# Mutating a minibinder against a Chengkuizengella DUF86 protein

A surface rich in carboxylates and exposed backbone is well solvated, so a binder must repay the hydrogen bonds lost when water is displaced. The site on this target, a DUF86 domain-containing protein from Chengkuizengella, posed that problem across acidic helices and the loop between them. The starting design was a helical minibinder of 71 residues. All structures and binding effects described here were computed rather than measured.

Target sequence: MYYVNQNQIDKRLEFINWLVETIPQTLDNESVSDKAILFLAQERILHLALESVTDVGSYIIDGFLMRDASSYEDIIEILHGEKVFPSHLLETLLNLVKMRKKIVQEYFHLDRNEVYPILLELPTTLSEFSHSISIYLKHELNS

Starting binder: QGRPSRFGENPERAARRERVAPRLRAAGFADADVERLLQLLRQPGDGYEQIRADPRIAAAFERYKEIRRLQ

Computed backbone of the complex, before any changes:
């Protein structure tokens, strides 16, 4: 299907896989004396994850003529409704994209207690998401 | 560049969906069912639930998915 921008999707999936490897490093270094620096890195990783996931989602929605998205959360709902990824990823992906408003507009109120639980789930969730996208593309474009 | 429009009505997507409609009609789906399917594919919220709930619309959607793979 030449409307699907596989090159742009693949770049984001590669980046997502790098995030999967990087997140645990920020979790295992809790003895680091610069808690502020650690938190800024964690916040940035969260932002990069949500942007990468929603970029991939937008490319898929557009390329496969899926339902029009009305919000970042709706991107996730559309992909789920089209069975692009398994249902057990849904809650974490929704929680991830819901953080965008706080990260972008309310960053001065962002709390570690809101960020850390999502980060704990992300390595598994992002790895499975990336795998699911690759499988979906293979099945839909290999006919 | 190449980042797709994120939210709201997208003229390019609308044009691509319009090109699918004649193929659905050629496959035997009634105009009303094709129009309803396209309406539900523009609507946020329960669009997929409504598609699945009506056998005629669900059948049109399965053909739409076949056609869009060729686009």
């Amino acid at each position: 299907m030449y409307y699907v921008n596989q090159n742009q999707i693949d770049k984001r999936l590669e980046f997502i896989n790098w995030l999967v490897e990087t997140i645990p490093q920020t979790l295992d270094n809790e003895s680091v004396s610069d808690k502020a620096i650690l938190f800024l890195a964690q916040e940035r990783i969260l932002h990069l994850a949500l942007e990468s996931v929603t970029d991939v989602g937008s490319y898929i929605i557009d390329g496969f003529l899926m339902r029009d998205a009305s919000s970042y959360e709706d991107i996730i709902e559309i992909l789920h409704g089209e069975k692009v990824f398994p249902s057990h990823l849904l809650e974490t992906l929704l929680n991830l994209v819901k953080m965008r408003k706080k990260i972008v507009q309310e960053y001065f109120h962002l709390d570690r207690n809101e960020v850390y639980p999502i980060l704990l789930e992300l390595p598994t969730t992002l790895s499975e998401f990336s795998h699911s996208i690759s499988i979906y593309l293979k099945h839909e474009l290999n006919s | 560049q190449g980042r797709p429009s994120r939210f709201g009505e997208n003229p390019e997507r609308a044009a691509r969906r319009e090109r699918v409609a004649p193929r659905l009609r050629a496959a035997g789906f009634a105009d009303a069912d094709v129009e309803r399917l396209l309406q539900l594919l523009r609507q946020p919220g329960d669009g997929y639930e409504q598609i699945r709930a009506d056998p005629r619309i669900a059948a049109a959607f399965e053909r739409y998915k076949e056609i869009r793979r060729l686009q």

Each round mutated the incumbent, the best design so far, and was judged against it. Residues belong to the binder unless assigned to the target.

## Round 1: leucine in place of Arg42, methionine in place of Phe61

Arg42 in helix 2 grazed target Asp68, and Phe61 in helix 4 grazed target Glu82. Adding both mutations was predicted to make binding much weaker. No reliable bound arrangement emerged, a loss that such marginal contacts did not explain.

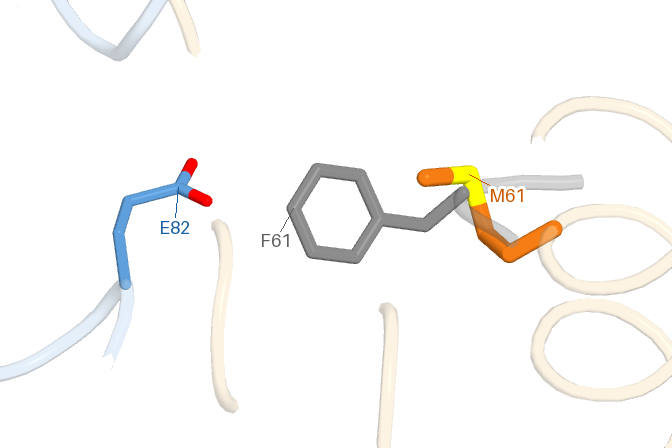
Methionine (orange) in place of Phe61 (gray) near target Glu82 (blue), with the variant overlaid on the earlier pose. These views use one predicted model apiece and draw its polar contacts as dashes; a bond that most other predictions lack is treated as absent in the text.

## Round 2: valine in place of Leu41, tyrosine in place of Phe61, alanine in place of Tyr64

Leu41 in helix 2 paired backbone to backbone with target Asp68. In helix 4, Tyr64 hydrogen-bonded to the backbone of target Leu65, and Phe61 brushed target Glu82. With these mutations present, modelled binding appeared greatly diminished. The binder could not be placed with confidence. Alanine lacks the tyrosine hydroxyl and valine suits helices less well than leucine, but neither effect was isolated.

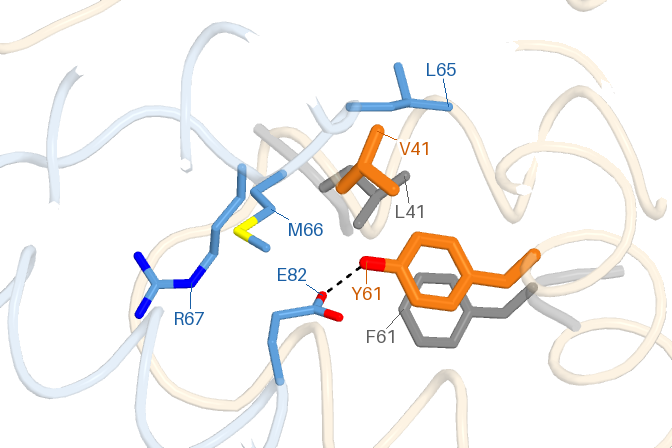
Valine in place of Leu41 and tyrosine in place of Phe61, with target Leu65, Met66, Arg67 and Glu82.

## Round 3: glutamine in place of Arg6 and Arg13, leucine in place of Pro44

Arg6, in the N-terminal loop, formed salt bridges with target Glu51 and Asp55. Arg13 in helix 1 did so with target Asp62 and Asp68, and the loop residue Pro44 rested on target Ser70. Against the target, the variant was predicted to perform far worse than the incumbent. Its placement was uncertain, possibly because neutral amides could not sustain the charge pairing, although losing the rigid proline may also have mattered.

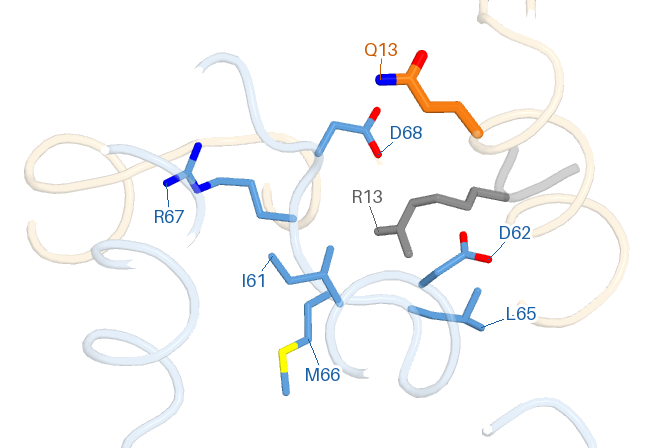
Glutamine in place of Arg13, overlaid on the earlier pose, with target Ile61, Asp62 and Leu65 through Asp68.

## Round 4: glutamine in place of Ala27

Ala27 in helix 1 had no persistent contact with the target. Adding glutamine was predicted to make binding tighter, and the variant became the incumbent. Gln27 also stayed off the target, so contacts did not account for the gain.

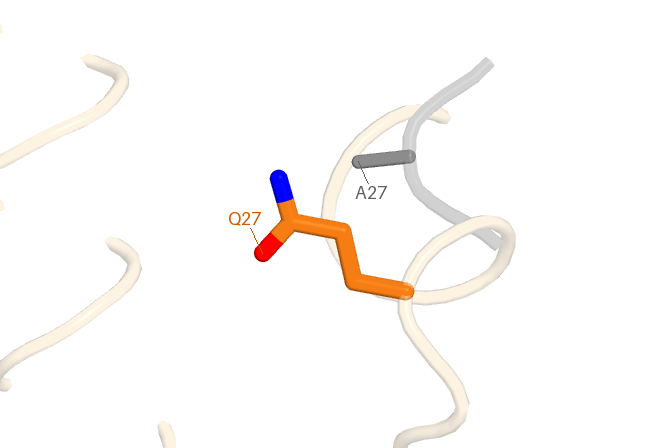
Glutamine in place of Ala27, with no target residue close enough to draw.

## Round 5: leucine in place of Arg6, asparagine in place of Tyr48 and Phe61

Arg6 paired with target Asp55 and hydrogen-bonded to target Thr54 and Ser58. Tyr48 in helix 3 lay against target Gly81 and bonded to target Glu82, which Phe61 skimmed. In the presence of these mutations, computed binding appeared sharply reduced. No dependable complex was obtained, and the cost could not be divided among the positions.

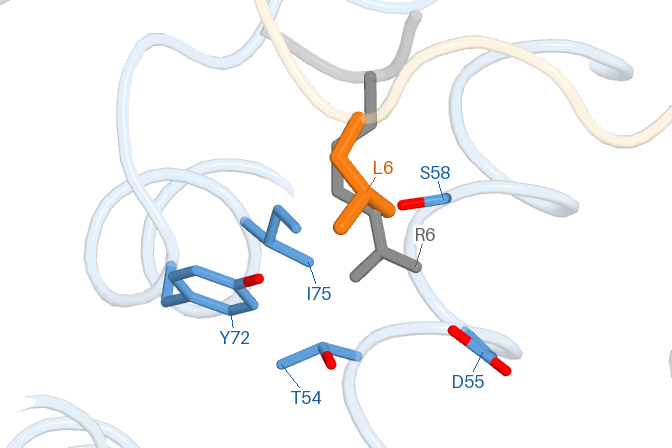
Leucine in place of Arg6, with target Thr54, Asp55, Ser58, Tyr72 and Ile75.

## Round 6: leucine in place of Arg6

Arg6, with its polar links to target Thr54, Asp55 and Ser58, was now replaced alone. The variant performed worse than the incumbent in the prediction. Leu6 settled against target Tyr72, but nonpolar contact apparently did not repay the lost salt bridge and hydrogen bonds. The milder penalty suggested that one or both asparagines had added to the loss in round 5.

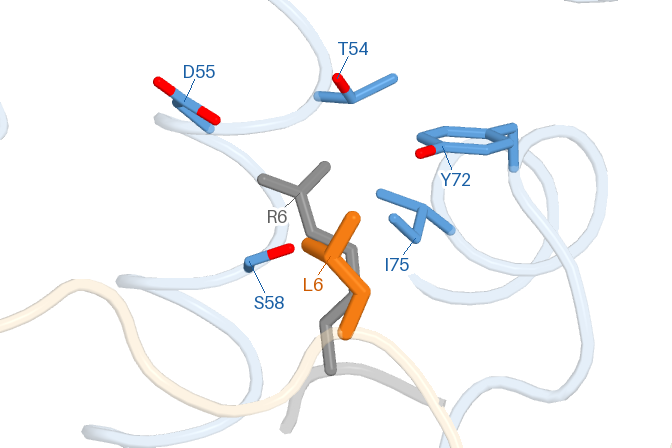
Leucine in place of Arg6 beside target Thr54, Asp55, Ser58, Tyr72 and Ile75.

## Round 7: alanine in place of Arg63

Arg63 in helix 4 had no stable partner on the target. Introducing alanine was expected to make binding little different, and the incumbent was retained. Ala63 had no partner either, which suggested that positive charge outside the interface contributed little here.

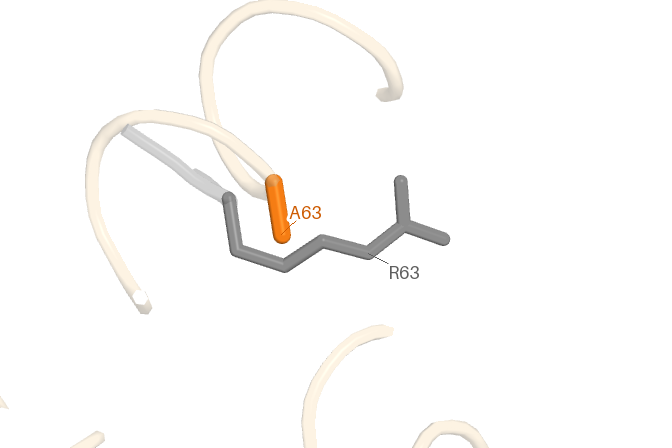
Alanine in place of Arg63, with no target residue in drawing range.

## Round 8: glutamate in place of Gly8, valine in place of Arg16

Gly8 in the N-terminal loop shared a backbone hydrogen bond with target Ala69, while Arg16 in helix 1 leaned on target Leu65. With both mutations, predicted binding appeared diminished. Val16 still reached target Leu65, but Glu8 lost the backbone bond and only grazed target Asp68, which now also had the binder's Glu9 close by. Charge repulsion and the loss of glycine's flexibility were plausible causes, though valine could have contributed.

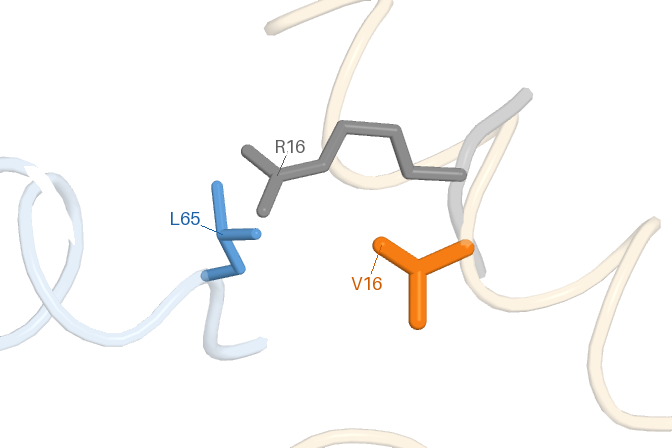
Valine in place of Arg16 near target Leu65, with the old binder overlaid on the new pose.

## Round 9: histidine in place of Glu9, leucine in place of Arg13, asparagine in place of Lys65

Arg13 bridged target Asp62 and Asp68 and bonded to the target backbone at Ile61, Asp62 and Met66. Glu9 in the loop lightly touched target Asp68, as Lys65 in helix 4 did target Glu82. The variant was computed to perform far worse than the incumbent. It found no well-defined position, perhaps because nothing replaced the polar network of Arg13.

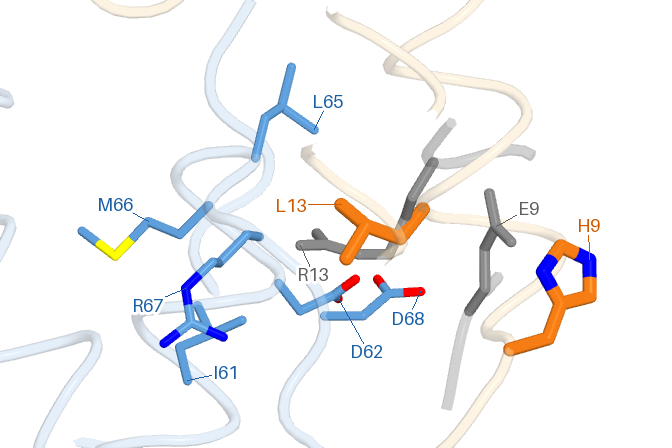
Leucine in place of Arg13 and histidine in place of Glu9, with target Ile61, Asp62 and Leu65 through Asp68.

## Round 10: lysine in place of Arg68

Arg68 in helix 4 formed a salt bridge with target Glu82, bonded to the backbone of target Phe64 and touched target Leu65. Substituting lysine was predicted to make binding much weaker. Lys68 kept the backbone bond and lay against target Phe64 and Leu65, but the salt bridge disappeared. Charge alone seemed insufficient: arginine's broad guanidinium probably spanned partners that a compact amine could not reach together.

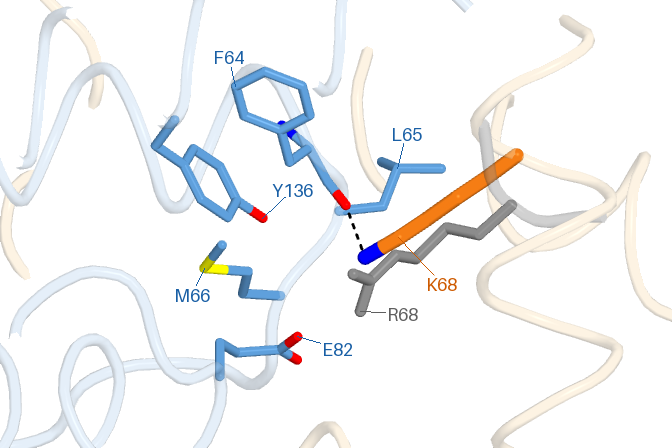
Lysine in place of Arg68, with target Phe64, Leu65, Met66, Glu82 and Tyr136.

## Round 11: isoleucine in place of Glu9, leucine in place of Arg52

Glu9 skimmed target Asp68. Arg52 in helix 3 bonded to the backbone of target Gly81, beside the like-charged target Lys83. With these mutations present, modelled binding appeared diminished. Neither new residue held a contact, and the backbone bonds from Gly8 to target Ala69 and from Asn10 to target Asp68 vanished. Those losses may have outweighed any relief of repulsion.

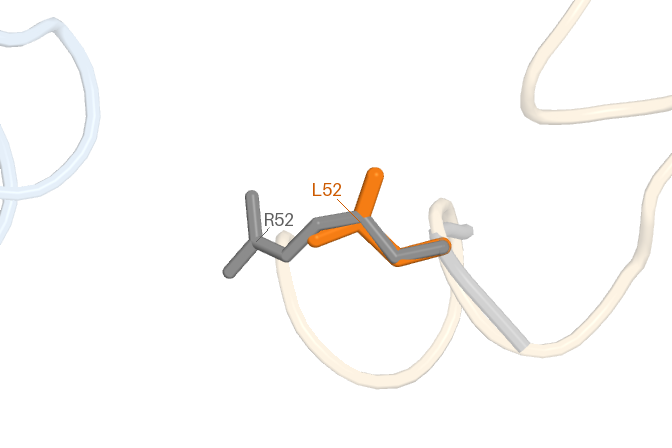
Leucine in place of Arg52, with the old binder overlaid on the new pose and no target residue near enough to draw.

## Round 12: leucine in place of Phe7, isoleucine in place of Arg13

Phe7 in the N-terminal loop nestled against target Ala69 through Tyr72 and Ile75, while Arg13 held its salt bridges and backbone bonds. Against the target, the variant was predicted to fare far worse than the incumbent. No trustworthy pose resulted, plausibly because aromatic packing and a polar network were removed together.

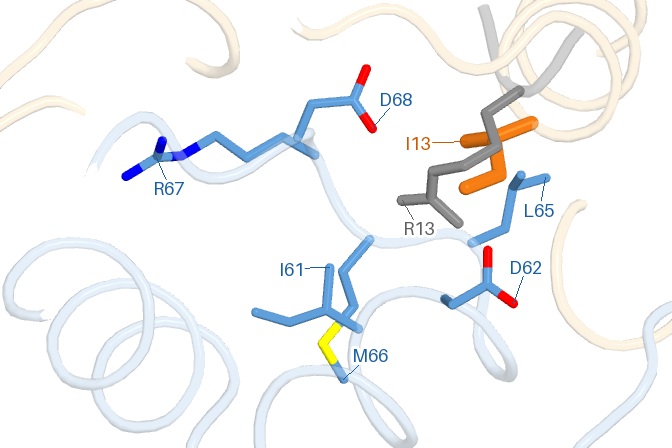
Isoleucine in place of Arg13, overlaid on the earlier pose, with target Ile61, Asp62 and Leu65 through Asp68.

## Round 13: serine in place of Asn10, isoleucine in place of Glu66

The loop residue Asn10 bonded through its backbone to target Asp68, and Glu66 in helix 4 had no lasting contact. Adding the pair was predicted to make binding tighter, and both were carried forward. Neither new residue engaged the target steadily, but Arg16 gained hydrogen bonds to the target backbone at Asp62 and Gly63. Other contacts were lost, so the source of the benefit remained unclear.

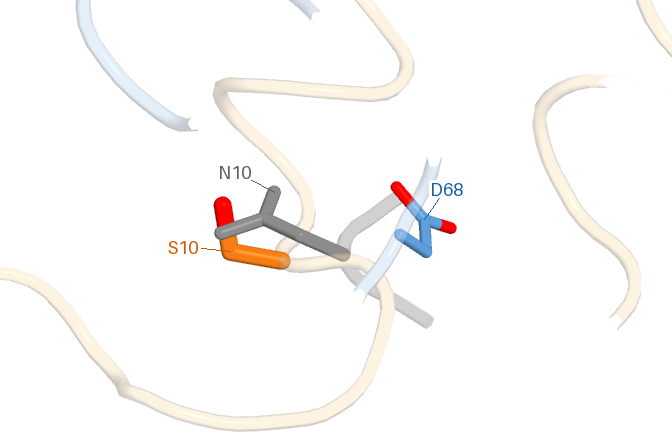
Serine in place of Asn10 near target Asp68.

## Round 14: arginine in place of Glu9, phenylalanine in place of Arg13, lysine in place of Arg52

Glu9 sat against the like-charged target Asp68, Arg13 bridged target Asp62 and Asp68, and Arg52 bonded to target Gly81. In the presence of these mutations, computed binding appeared essentially unaffected, and the incumbent stayed. Phe13 lay on target Asp62 and Leu65, Arg9 touched target Asp68, and Lys52 had no steady partner. Ring packing and the charge reversal at position 9 may have offset the lost bonds.

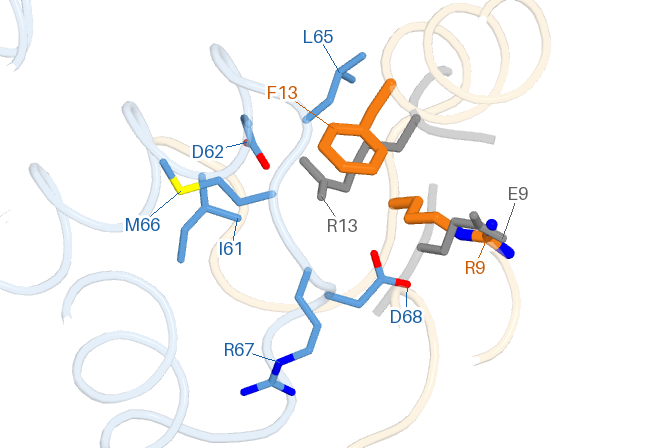
Phenylalanine in place of Arg13 and arginine in place of Glu9, with target Ile61, Asp62 and Leu65 through Asp68.

## Round 15: arginine in place of Ala59

Ala59 in helix 4 lay outside the interface. The variant was predicted to perform on par with the incumbent and was not kept. Arg59 found no partner, consistent with round 7 in suggesting that unpaired positive charge mattered little.

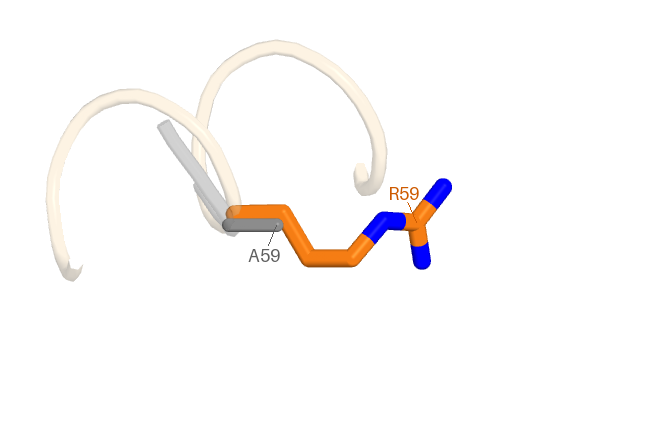
Arginine in place of Ala59, with no target residue close enough to show.

## Round 16: methionine in place of Tyr48

Tyr48 fitted among target Arg67, Ile78, Gly81 and Glu82, hydrogen-bonding to the target's Arg67 backbone and Glu82 side chain. Introducing methionine was expected to make binding much weaker. Met48 only brushed target Arg67, and Gln43 lost its backbone bond to that residue. The site probably needed both a ring to fill it and a hydroxyl to satisfy its polar groups.

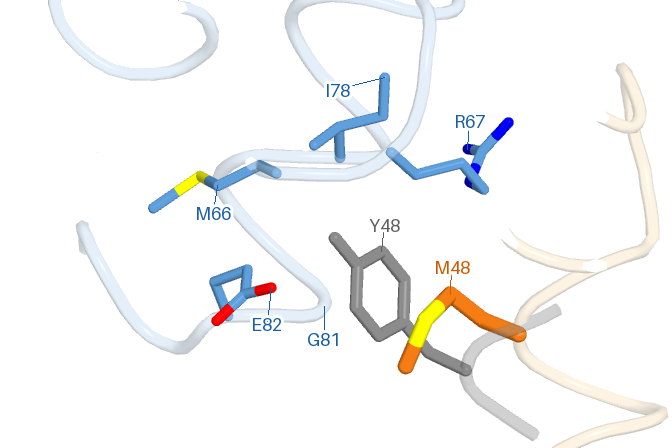
Methionine in place of Tyr48, with target Met66, Arg67, Ile78, Gly81 and Glu82.

## Round 17: tryptophan in place of Phe7, glutamine in place of Glu9

Phe7 contacted target Ala69 through Tyr72 and Ile75, and Glu9 abutted target Asp68. With both mutations, predicted binding appeared diminished. Trp7 kept most of that packing but lost target Ile75, while Gln9 merely grazed target Asp68. Because glutamine removed a repulsion, a poorer fit of the larger ring seemed the likelier cause, though it was not tested alone.

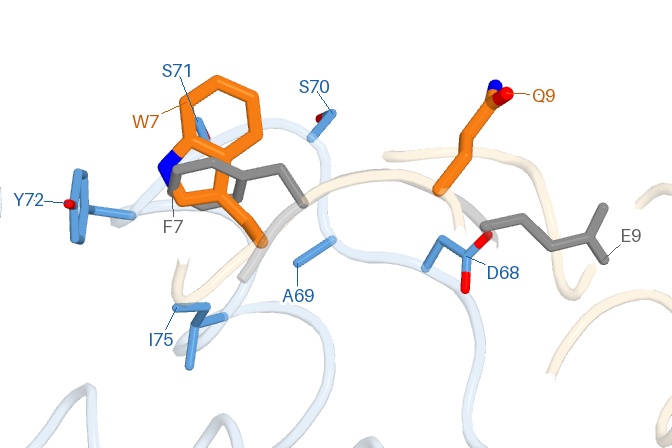
Tryptophan in place of Phe7 and glutamine in place of Glu9, with target Asp68 through Tyr72 and Ile75.

## Round 18: alanine in place of Ser5, Pro22 and Arg63

Ser5 in the N-terminal loop, Pro22 in helix 1 and Arg63 in helix 4 all lacked persistent target contacts. The variant was predicted to perform better than the incumbent and replaced it. The alanines made no steady contacts to explain this. Removing a helical proline may have stabilized the fold, but only the position 63 mutation had been tried alone, with little effect.

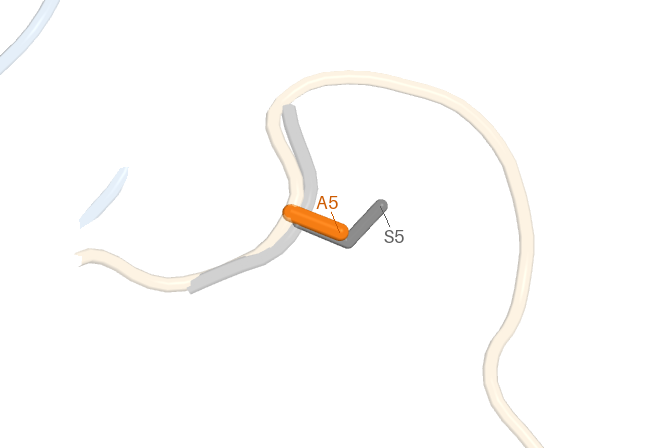
Alanine in place of Ser5, with no target residue near enough to show.

## The final design

The best design came from round 18 and was predicted to bind far better than the start. It carried Ala5, Ser10, Ala22, Gln27, Ala63 and Ile66.

Final binder: QGRPARFGESPERAARRERVAARLRAQGFADADVERLLQLLRQPGDGYEQIRADPRIAAAFEAYKIIRRLQ

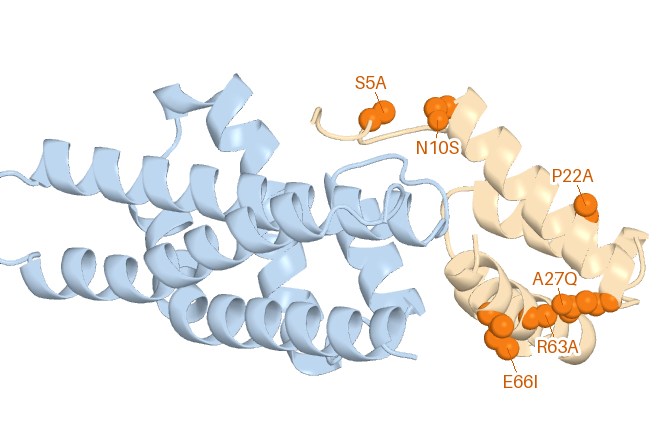
The final complex, with the target pale blue, the binder pale orange and side chains that differ from the start as orange spheres.

## What the predictions favored

The predictions favored keeping the interface side chains and varying their surroundings, since none of the retained mutations left a residue in steady contact with the target. Single mutations gave the clearest support to Arg6 beside target Asp55, Arg68 between target Glu82 and the target Phe64 backbone, and Tyr48 between target Arg67 and Glu82. Leucine, lysine and methionine, respectively, were disfavored there.

Combined mutations pointed more tentatively to phenylalanine at position 7 and glycine at position 8, both against the target's loop. Position 13 favored arginine between target Asp62 and Asp68, although phenylalanine was tolerated alongside Arg9 and Lys52. Every variant that changed Phe61 fared much worse, but each also carried other mutations.

Overall, the modelled target preferred arginines that reached specific carboxylates and backbone groups, together with closely fitted aromatic rings. The changes to avoid were aliphatic replacements for those residues and swaps that kept a charge but lost its geometry, while extra positive charge away from the site brought no predicted benefit.